The target is a thioredoxin-like fold domain-containing protein from Carnobacteriaceae.

Target sequence: MDISKIKASEVGTTFGIKIGEDKAPVKVIEFINLRCPYCRKWHDLSKDVLAKYVADGKIQRIVKHFDKEKPSLQKGNVAHHHIDYSDQQKAVTTIDYLYDHQDDWGDLENTEVANYVEKTLGLADQPNEKEIKGIIAEAEAANIFFVPTVIIGEHIFDEHSTTAELTELIEAELAK

Starting minibinder sequence: GAVQRWRGRLKRVEPRDEDDFDEQLPRALFLAANDIGLSPAEKAQVEVLIKESFARKRVEVRRRAAEAAQ

Co-folded model of the target and the binder:
Amino acid sequence: MDISKIKASEVGTTFGIKIGEDKAPVKVIEFINLRCPYCRKWHDLSKDVLAKYVADGKIQRIVKHFDKEKPSLQKGNVAHHHIDYSDQQKAVTTIDYLYDHQDDWGDLENTEVANYVEKTLGLADQPNEKEIKGIIAEAEAANIFFVPTVIIGEHIFDEHSTTAELTELIEAELAK
Amino acid sequence: GAVQRWRGRLKRVEPRDEDDFDEQLPRALFLAANDIGLSPAEKAQVEVLIKESFARKRVEVRRRAAEAAQ
Repeated sequence: MDISKIKASEVGTTFGIKIGEDKAPVKVIEFINLRCPYCRKWHDLSKDVLAKYVADGKIQRIVKHFDKEKPSLQKGNVAHHHIDYSDQQKAVTTIDYLYDHQDDWGDLENTEVANYVEKTLGLADQPNEKEIKGIIAEAEAANIFFVPTVIIGEHIFDEHSTTAELTELIEAELAK
Repeated sequence: GAVQRWRGRLKRVEPRDEDDFDEQLPRALFLAANDIGLSPAEKAQVEVLIKESFARKRVEVRRRAAEAAQ
């Protein structure tokens, strides 16, 4: 088996923060870690373009907070464990804030990251075990090792894309 | 075309330090191997471009590390 090949068929919509309608014809599936500076770059480049397509009912974003073992990314794992997956609007606001202020918390010790999120955003540590374990298992089954990894149809996309390239891909998927 | 999009992508990659470099090089290779917009010949061409680009980026990463240690 070629372990370098992403298995898009193993990627689903069960886990993650869902932004937009379930019936939207195009899914934008995003494996990210909140401490990753390249995930922040993806967030910044894509947010306005994707929000327009979400509002038009054309796409649904599925944002999967991917816990990673790399020490720097463990800071993001701590933040992920404070996301309320049952409150989609609050989760989106939290994600925006954490990316915008990444420099304030991203280099803190893990316990200090937890303190930051709890005190600044009023969030409690959450027992997100089902979501967290589900995302890790899905990434492993799909051979997804890196963040950000964005899947739109059969295409793999990342933070080095332009807004024009992103728009072009979405329009092509919609035309199918 | 697709190879030119990769040239543009590689120009925008700026590894922060050696640890980041060590992750970003295999990541770029992995993404190119999984890019269904590239033919097999184009994948081989992009692999060469990635390796050439990252050779230059390693020089820059090491230069910045040496300056930070001063």

All structures and binding outcomes here were predicted by computation, and none was measured.

## Step 1: Q24->K and I36->T

The binder variant with Q24->K and I36->T showed a predicted loss in affinity relative to the start, which remained the current lead. Q24, in helix 2, had rested against target Y38, and the loop residue I36 against target E154 and H155. The variant could not be placed reliably, leaving it unclear whether the added charge or the smaller, more polar threonine was responsible.

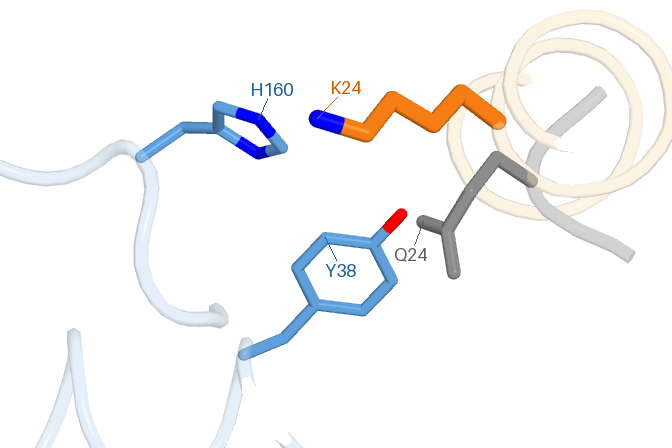
Binder Q24->K near target Y38 and H160, with the old side chain gray, the new one orange and target residues blue. Only one of the repeated predictions is pictured each time, with dashes for its possible hydrogen bonds; a bond that most other predictions lack is treated as absent in the text.

## Step 2: E23->V and L31->Q

The E23->V, L31->Q variant was predicted to perform worse than the current lead and was dropped. In helix 2, E23 had formed a salt bridge with target K70 and touched target F146, while L31 lay against target D158. No dependable binding mode emerged; losing either the charge pair or leucine's nonpolar surface could have contributed.

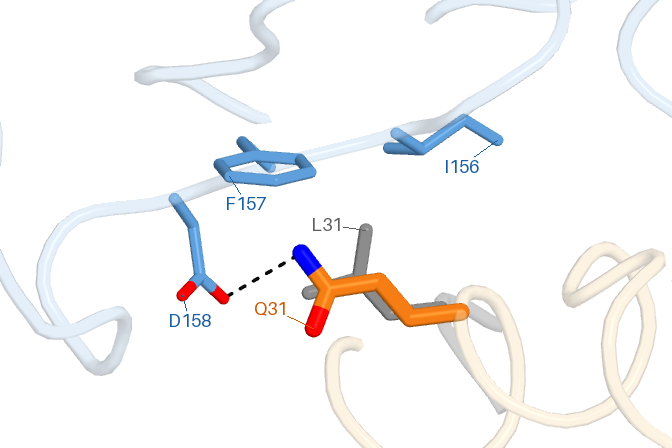
Binder L31->Q beside target I156, F157 and D158.

## Step 3: V13->H and N34->R

The form carrying V13->H and N34->R performed far worse than the current lead in the predictions. The loop residue V13 had contacted target H160, and N34, in helix 2, had hydrogen-bonded to the backbone of target S4 and I6. A long arginine probably could not reproduce the short amide's bonds, but the new geometry was uncertain and neither mutation was tested alone.

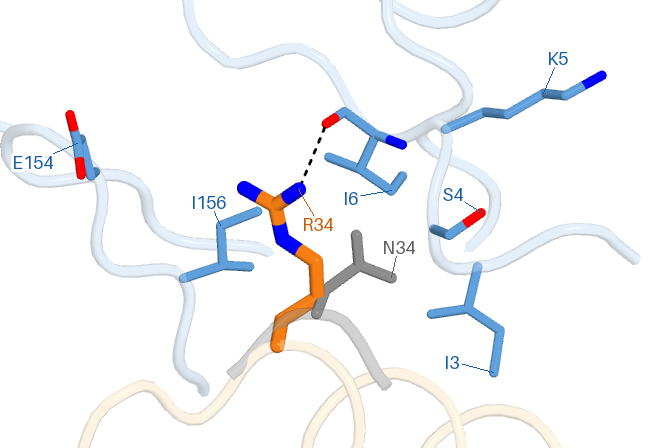
Binder N34->R among target I3, S4, K5, I6, E154 and I156.

## Step 4: R9->Y and D19->E

The predicted effect of R9->Y and D19->E on binding was strongly favorable, and this variant became the current lead. In helix 1, R9 had simply leaned on target H160, whereas Y9 packed against and hydrogen-bonded to both D158 and H160 of the target. In helix 2, D19 had only grazed target K70, but E19, one methylene longer, formed a salt bridge with it. Either improvement could explain the gain.

Other binder residues adjusted. R12 shifted its packing from target H160 to T162, and E23 and R27 picked up target Y38. R27 lost its backbone hydrogen bond to target P148, and F30 lost contact with target F145.

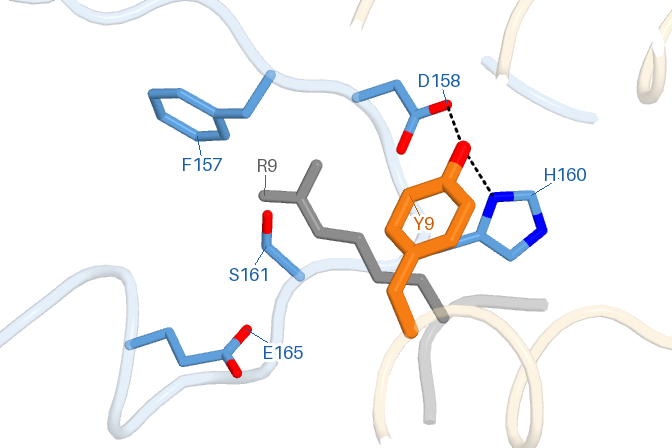
Binder R9->Y with target F157, D158, H160, S161 and E165.

## Step 5: E19->G and E23->K

Combining E19->G with E23->K brought a large loss in computed affinity. E19 had paired with target K70, and E23 had lain against target Y38. The variant had no trustworthy placement, but removing two acids and adding a lysine near target K70 plausibly turned attraction into repulsion. Glycine may also have loosened helix 2.

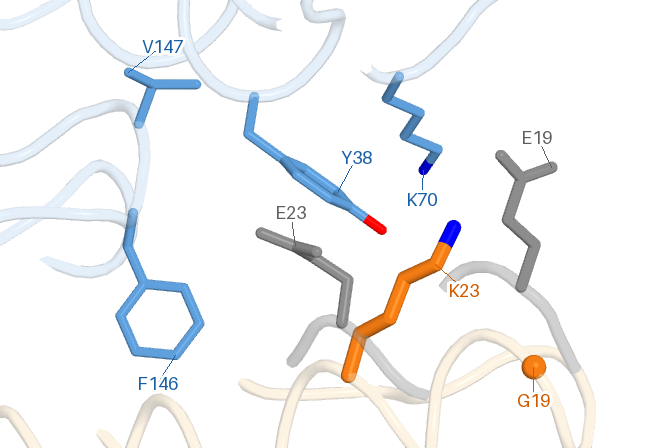
Binder E23->K and E19->G near target Y38, K70, F146 and V147.

## Step 6: D20->V and P26->Y

The D20->V, P26->Y variant was modelled as performing far worse than the current lead. In helix 2, D20 had touched and hydrogen-bonded to target Y38; valine, lacking a polar side chain, held no consistent contact. Y26 kept proline's contact with target F146 and also reached target I3. Meanwhile, binder E23 and R27 came away from target Y38, and L31 from target F157. These losses apparently outweighed the extra reach.

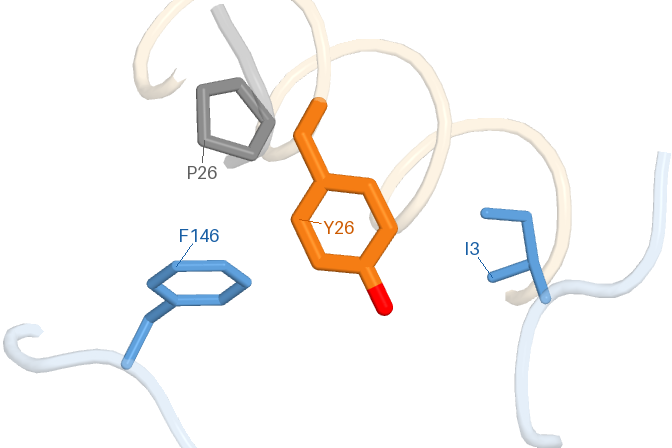
Binder P26->Y beside target I3 and F146.

## Step 7: R12->G and R27->Y

The form with R12->G and R27->Y was expected to bind far less well than the current lead. R12, in helix 1, had made a salt bridge to target E165 and a hydrogen bond to the backbone of target H160. R27, in helix 2, had paired with target D158 and E159 and bonded to the backbone of target V147. Neither replacement could supply a salt bridge, but without a reliable complex the loss could not be traced to either site.

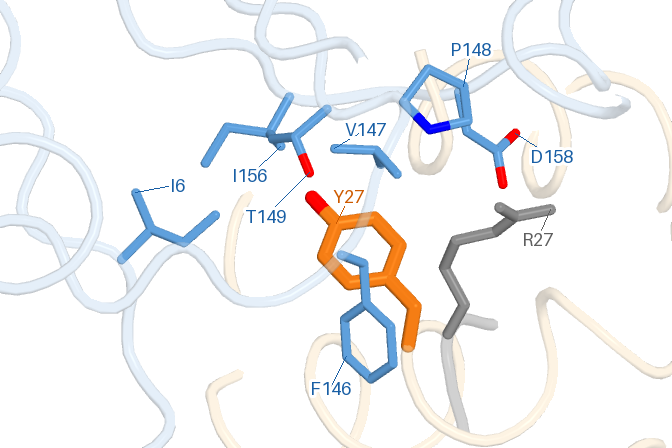
Binder R27->Y, laid onto the earlier design's pose, with target I6, F146, V147, P148, T149, I156 and D158.

## Step 8: F30->Y and N34->F

The computed effect of F30->Y and N34->F on binding was strongly detrimental. F30, in helix 2, had nestled against target S4, I6 and F146, one turn from N34 and its bonds to the target backbone. The variant's position was unresolved. Phenylalanine cannot make asparagine's side-chain hydrogen bonds, and the tyrosine hydroxyl may have suited the largely nonpolar patch poorly.

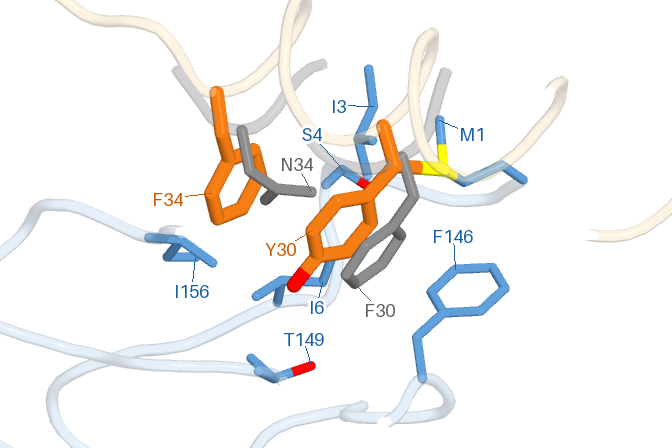
Binder F30->Y and N34->F among target M1, I3, S4, I6, F146, T149 and I156.

## Step 9: D20->T and L31->Y

Pairing D20->T with L31->Y gave a large predicted drop in affinity. D20 had hydrogen-bonded to target Y38, and L31 had fitted against target I156, F157 and D158. No convincing arrangement was found for the variant. Threonine may have been a poor substitute for the carboxylate, or tyrosine too bulky for leucine's place.

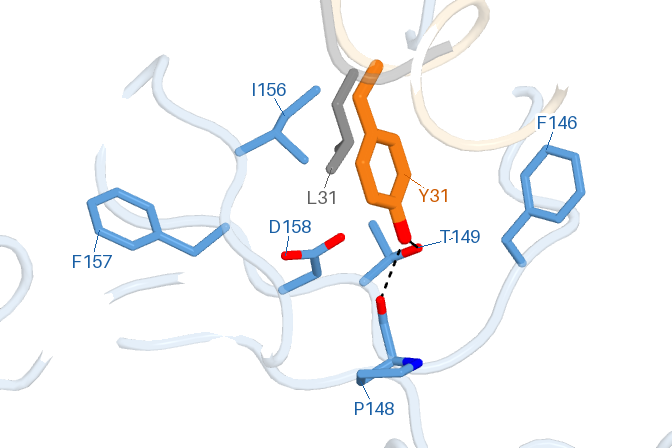
Binder L31->Y with target F146, P148, T149, I156, F157 and D158.

## Step 10: V13->Y and Q24->N

The V13->Y, Q24->N variant performed worse than the current lead in the modelling. Y13 kept valine's contact with target H160 and added a hydrogen bond to target D158. Q24 had brushed target Y38 and H160, while the shorter N24 brushed only Y38. Binder Y9 traded its packing against target D158 for a bond to that residue's backbone. These contacts did not clearly explain the decline.

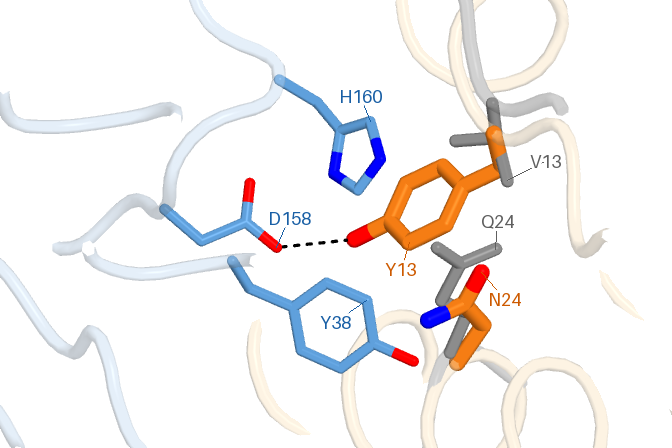
Binder V13->Y and Q24->N near target Y38, D158 and H160.

## Step 11: E23->D and G37->D

The form bearing E23->D and G37->D was predicted to outperform the current lead, and replaced it. D23 lay against target Y38 as E23 had. In the loop after helix 2, G37 had lacked a lasting contact, whereas D37 hydrogen-bonded to target H155. Binder R27 lost its bond to the backbone of target V147. The new loop contact was a plausible source of the gain, although the two mutations were not separated.

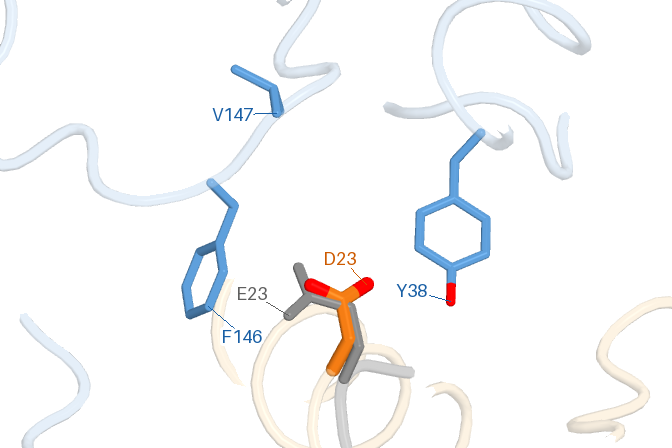
Binder E23->D beside target Y38, F146 and V147.

## Step 12: Q24->E and R27->M

The modelled effect of Q24->E and R27->M on binding was favorable, and both mutations joined the current lead. Where Q24 had made only glancing contacts, E24 packed against target Y38 and hydrogen-bonded to target H160, despite the nearby negative charge of target E159. M27 gave up arginine's salt bridges to target D158 and E159 and its contact with target Y38, but packed against target F146 and D158.

Binder D23 also gained a hydrogen bond to target Y38 and a salt bridge to target K70. Flexible nonpolar packing and the new polar contacts together seemed to more than repay the lost charge pairs.

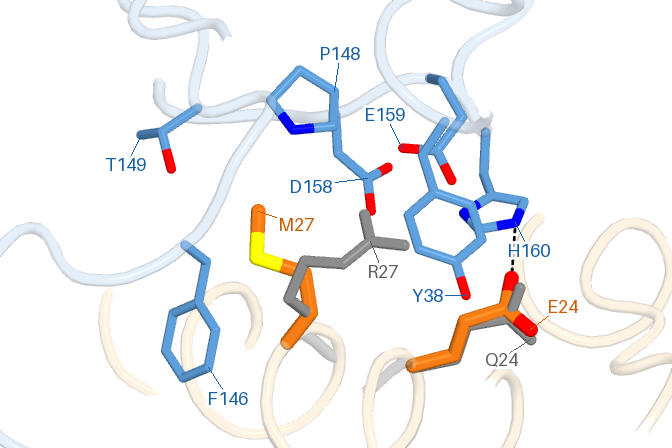
Binder R27->M and Q24->E with target Y38, F146, P148, T149, D158, E159 and H160.

## Step 13: N34->W and D37->L

The variant with N34->W and D37->L showed a large loss in predicted affinity. W34 still touched target I6 and I156, but lacked asparagine's bond to the I6 backbone and its contact with target K5. L37 met target H155 without aspartate's hydrogen bond. Binder D23 also lost target Y38, and E24 its bond to target H160, suggesting that nonpolar bulk here disturbed the wider interface.

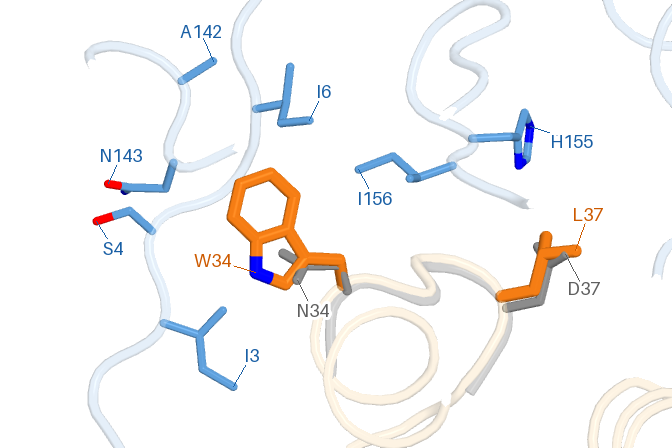
Binder N34->W and D37->L among target I3, S4, I6, A142, N143, H155 and I156.

## Step 14: V13->Q and E24->L

The V13->Q, E24->L variant was computed to perform far worse than the current lead. Both original residues had engaged target H160, V13 through packing and E24 through a hydrogen bond. Leucine's inability to make that bond may have mattered, as may the more polar residue at 13, but the complex was too uncertain to tell.

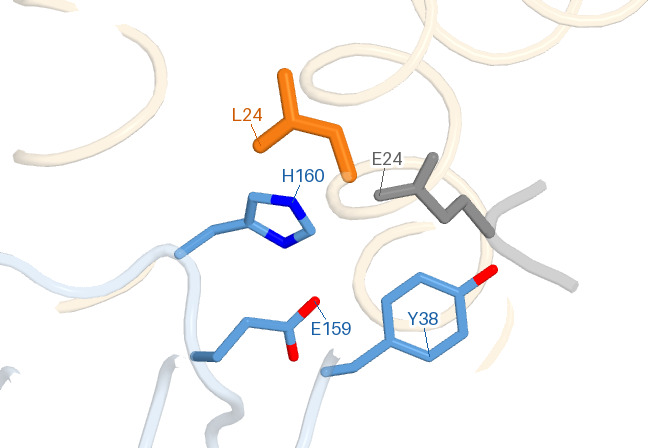
Binder E24->L, laid onto the earlier design's pose, near target Y38, E159 and H160.

## Step 15: Y9->I and M27->H

The form with Y9->I and M27->H fared far worse than the current lead in the predictions. I9 retained only packing against target H160, losing tyrosine's hydrogen bonds to target D158 and H160. H27 kept methionine's packing partners and added a hydrogen bond to target T149. Binder D23 lost target Y38, and N34 lost target I156. The added bond apparently could not offset these losses.

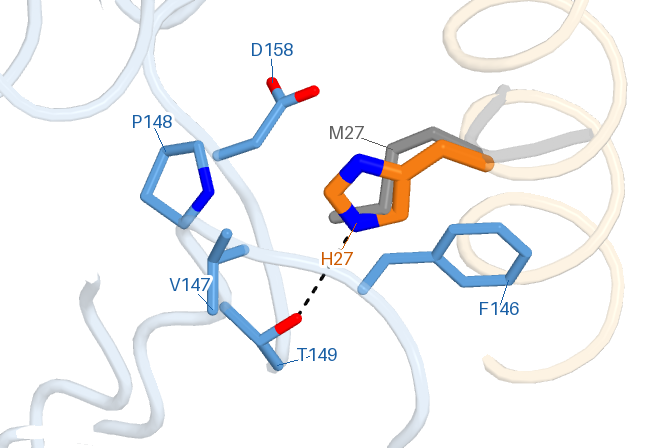
Binder M27->H with target F146, V147, P148, T149 and D158.

## What the predictions favored

The best design came from step 12 and was predicted to bind far better than the start. It carried R9->Y, D19->E, E23->D, Q24->E, R27->M and G37->D.

Final sequence: GAVQRWRGYLKRVEPRDEEDFDDELPMALFLAANDIDLSPAEKAQVEVLIKESFARKRVEVRRRAAEAAQ

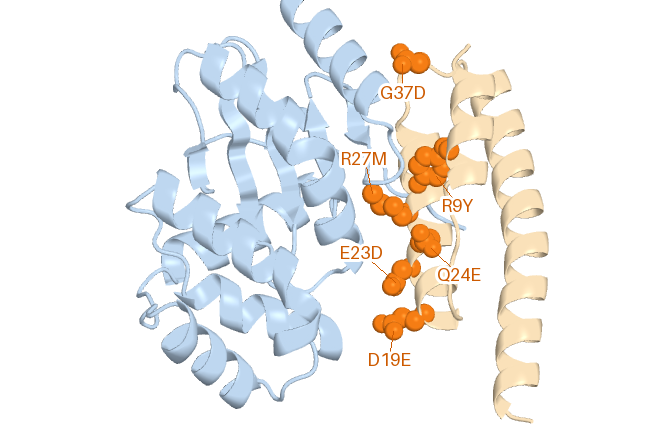
The whole final complex, with the target pale blue, the binder pale orange and side chains that differ from the start as orange spheres.

Because mutations came in pairs, preferences at single positions remained inferences. Around target D158 and H160, the predictions favored a binder tyrosine at 9, offering both a ring and a hydroxyl, supported by valine at 13 and an arginine at 12 that reached target E165. Facing target Y38 and K70, they favored an acidic stretch of E19, D20, D23 and E24, the last also bonding to target H160.

Farther along helix 2, the favored side chains were nonpolar: P26, M27, F30 and L31 covered the target surface around I6, F146 and I156 to D158. Beyond them, short polar residues did best, with N34 bonding to the backbone of target I6 and D37 to target H155, beside the packing of binder I36.

The predictions disfavored variants that put lysine or nonpolar residues in the acidic stretch, replaced L31 with glutamine or tyrosine, or placed a large side chain at 34. An extra contact was generally a poor trade when established hydrogen bonds were lost with it.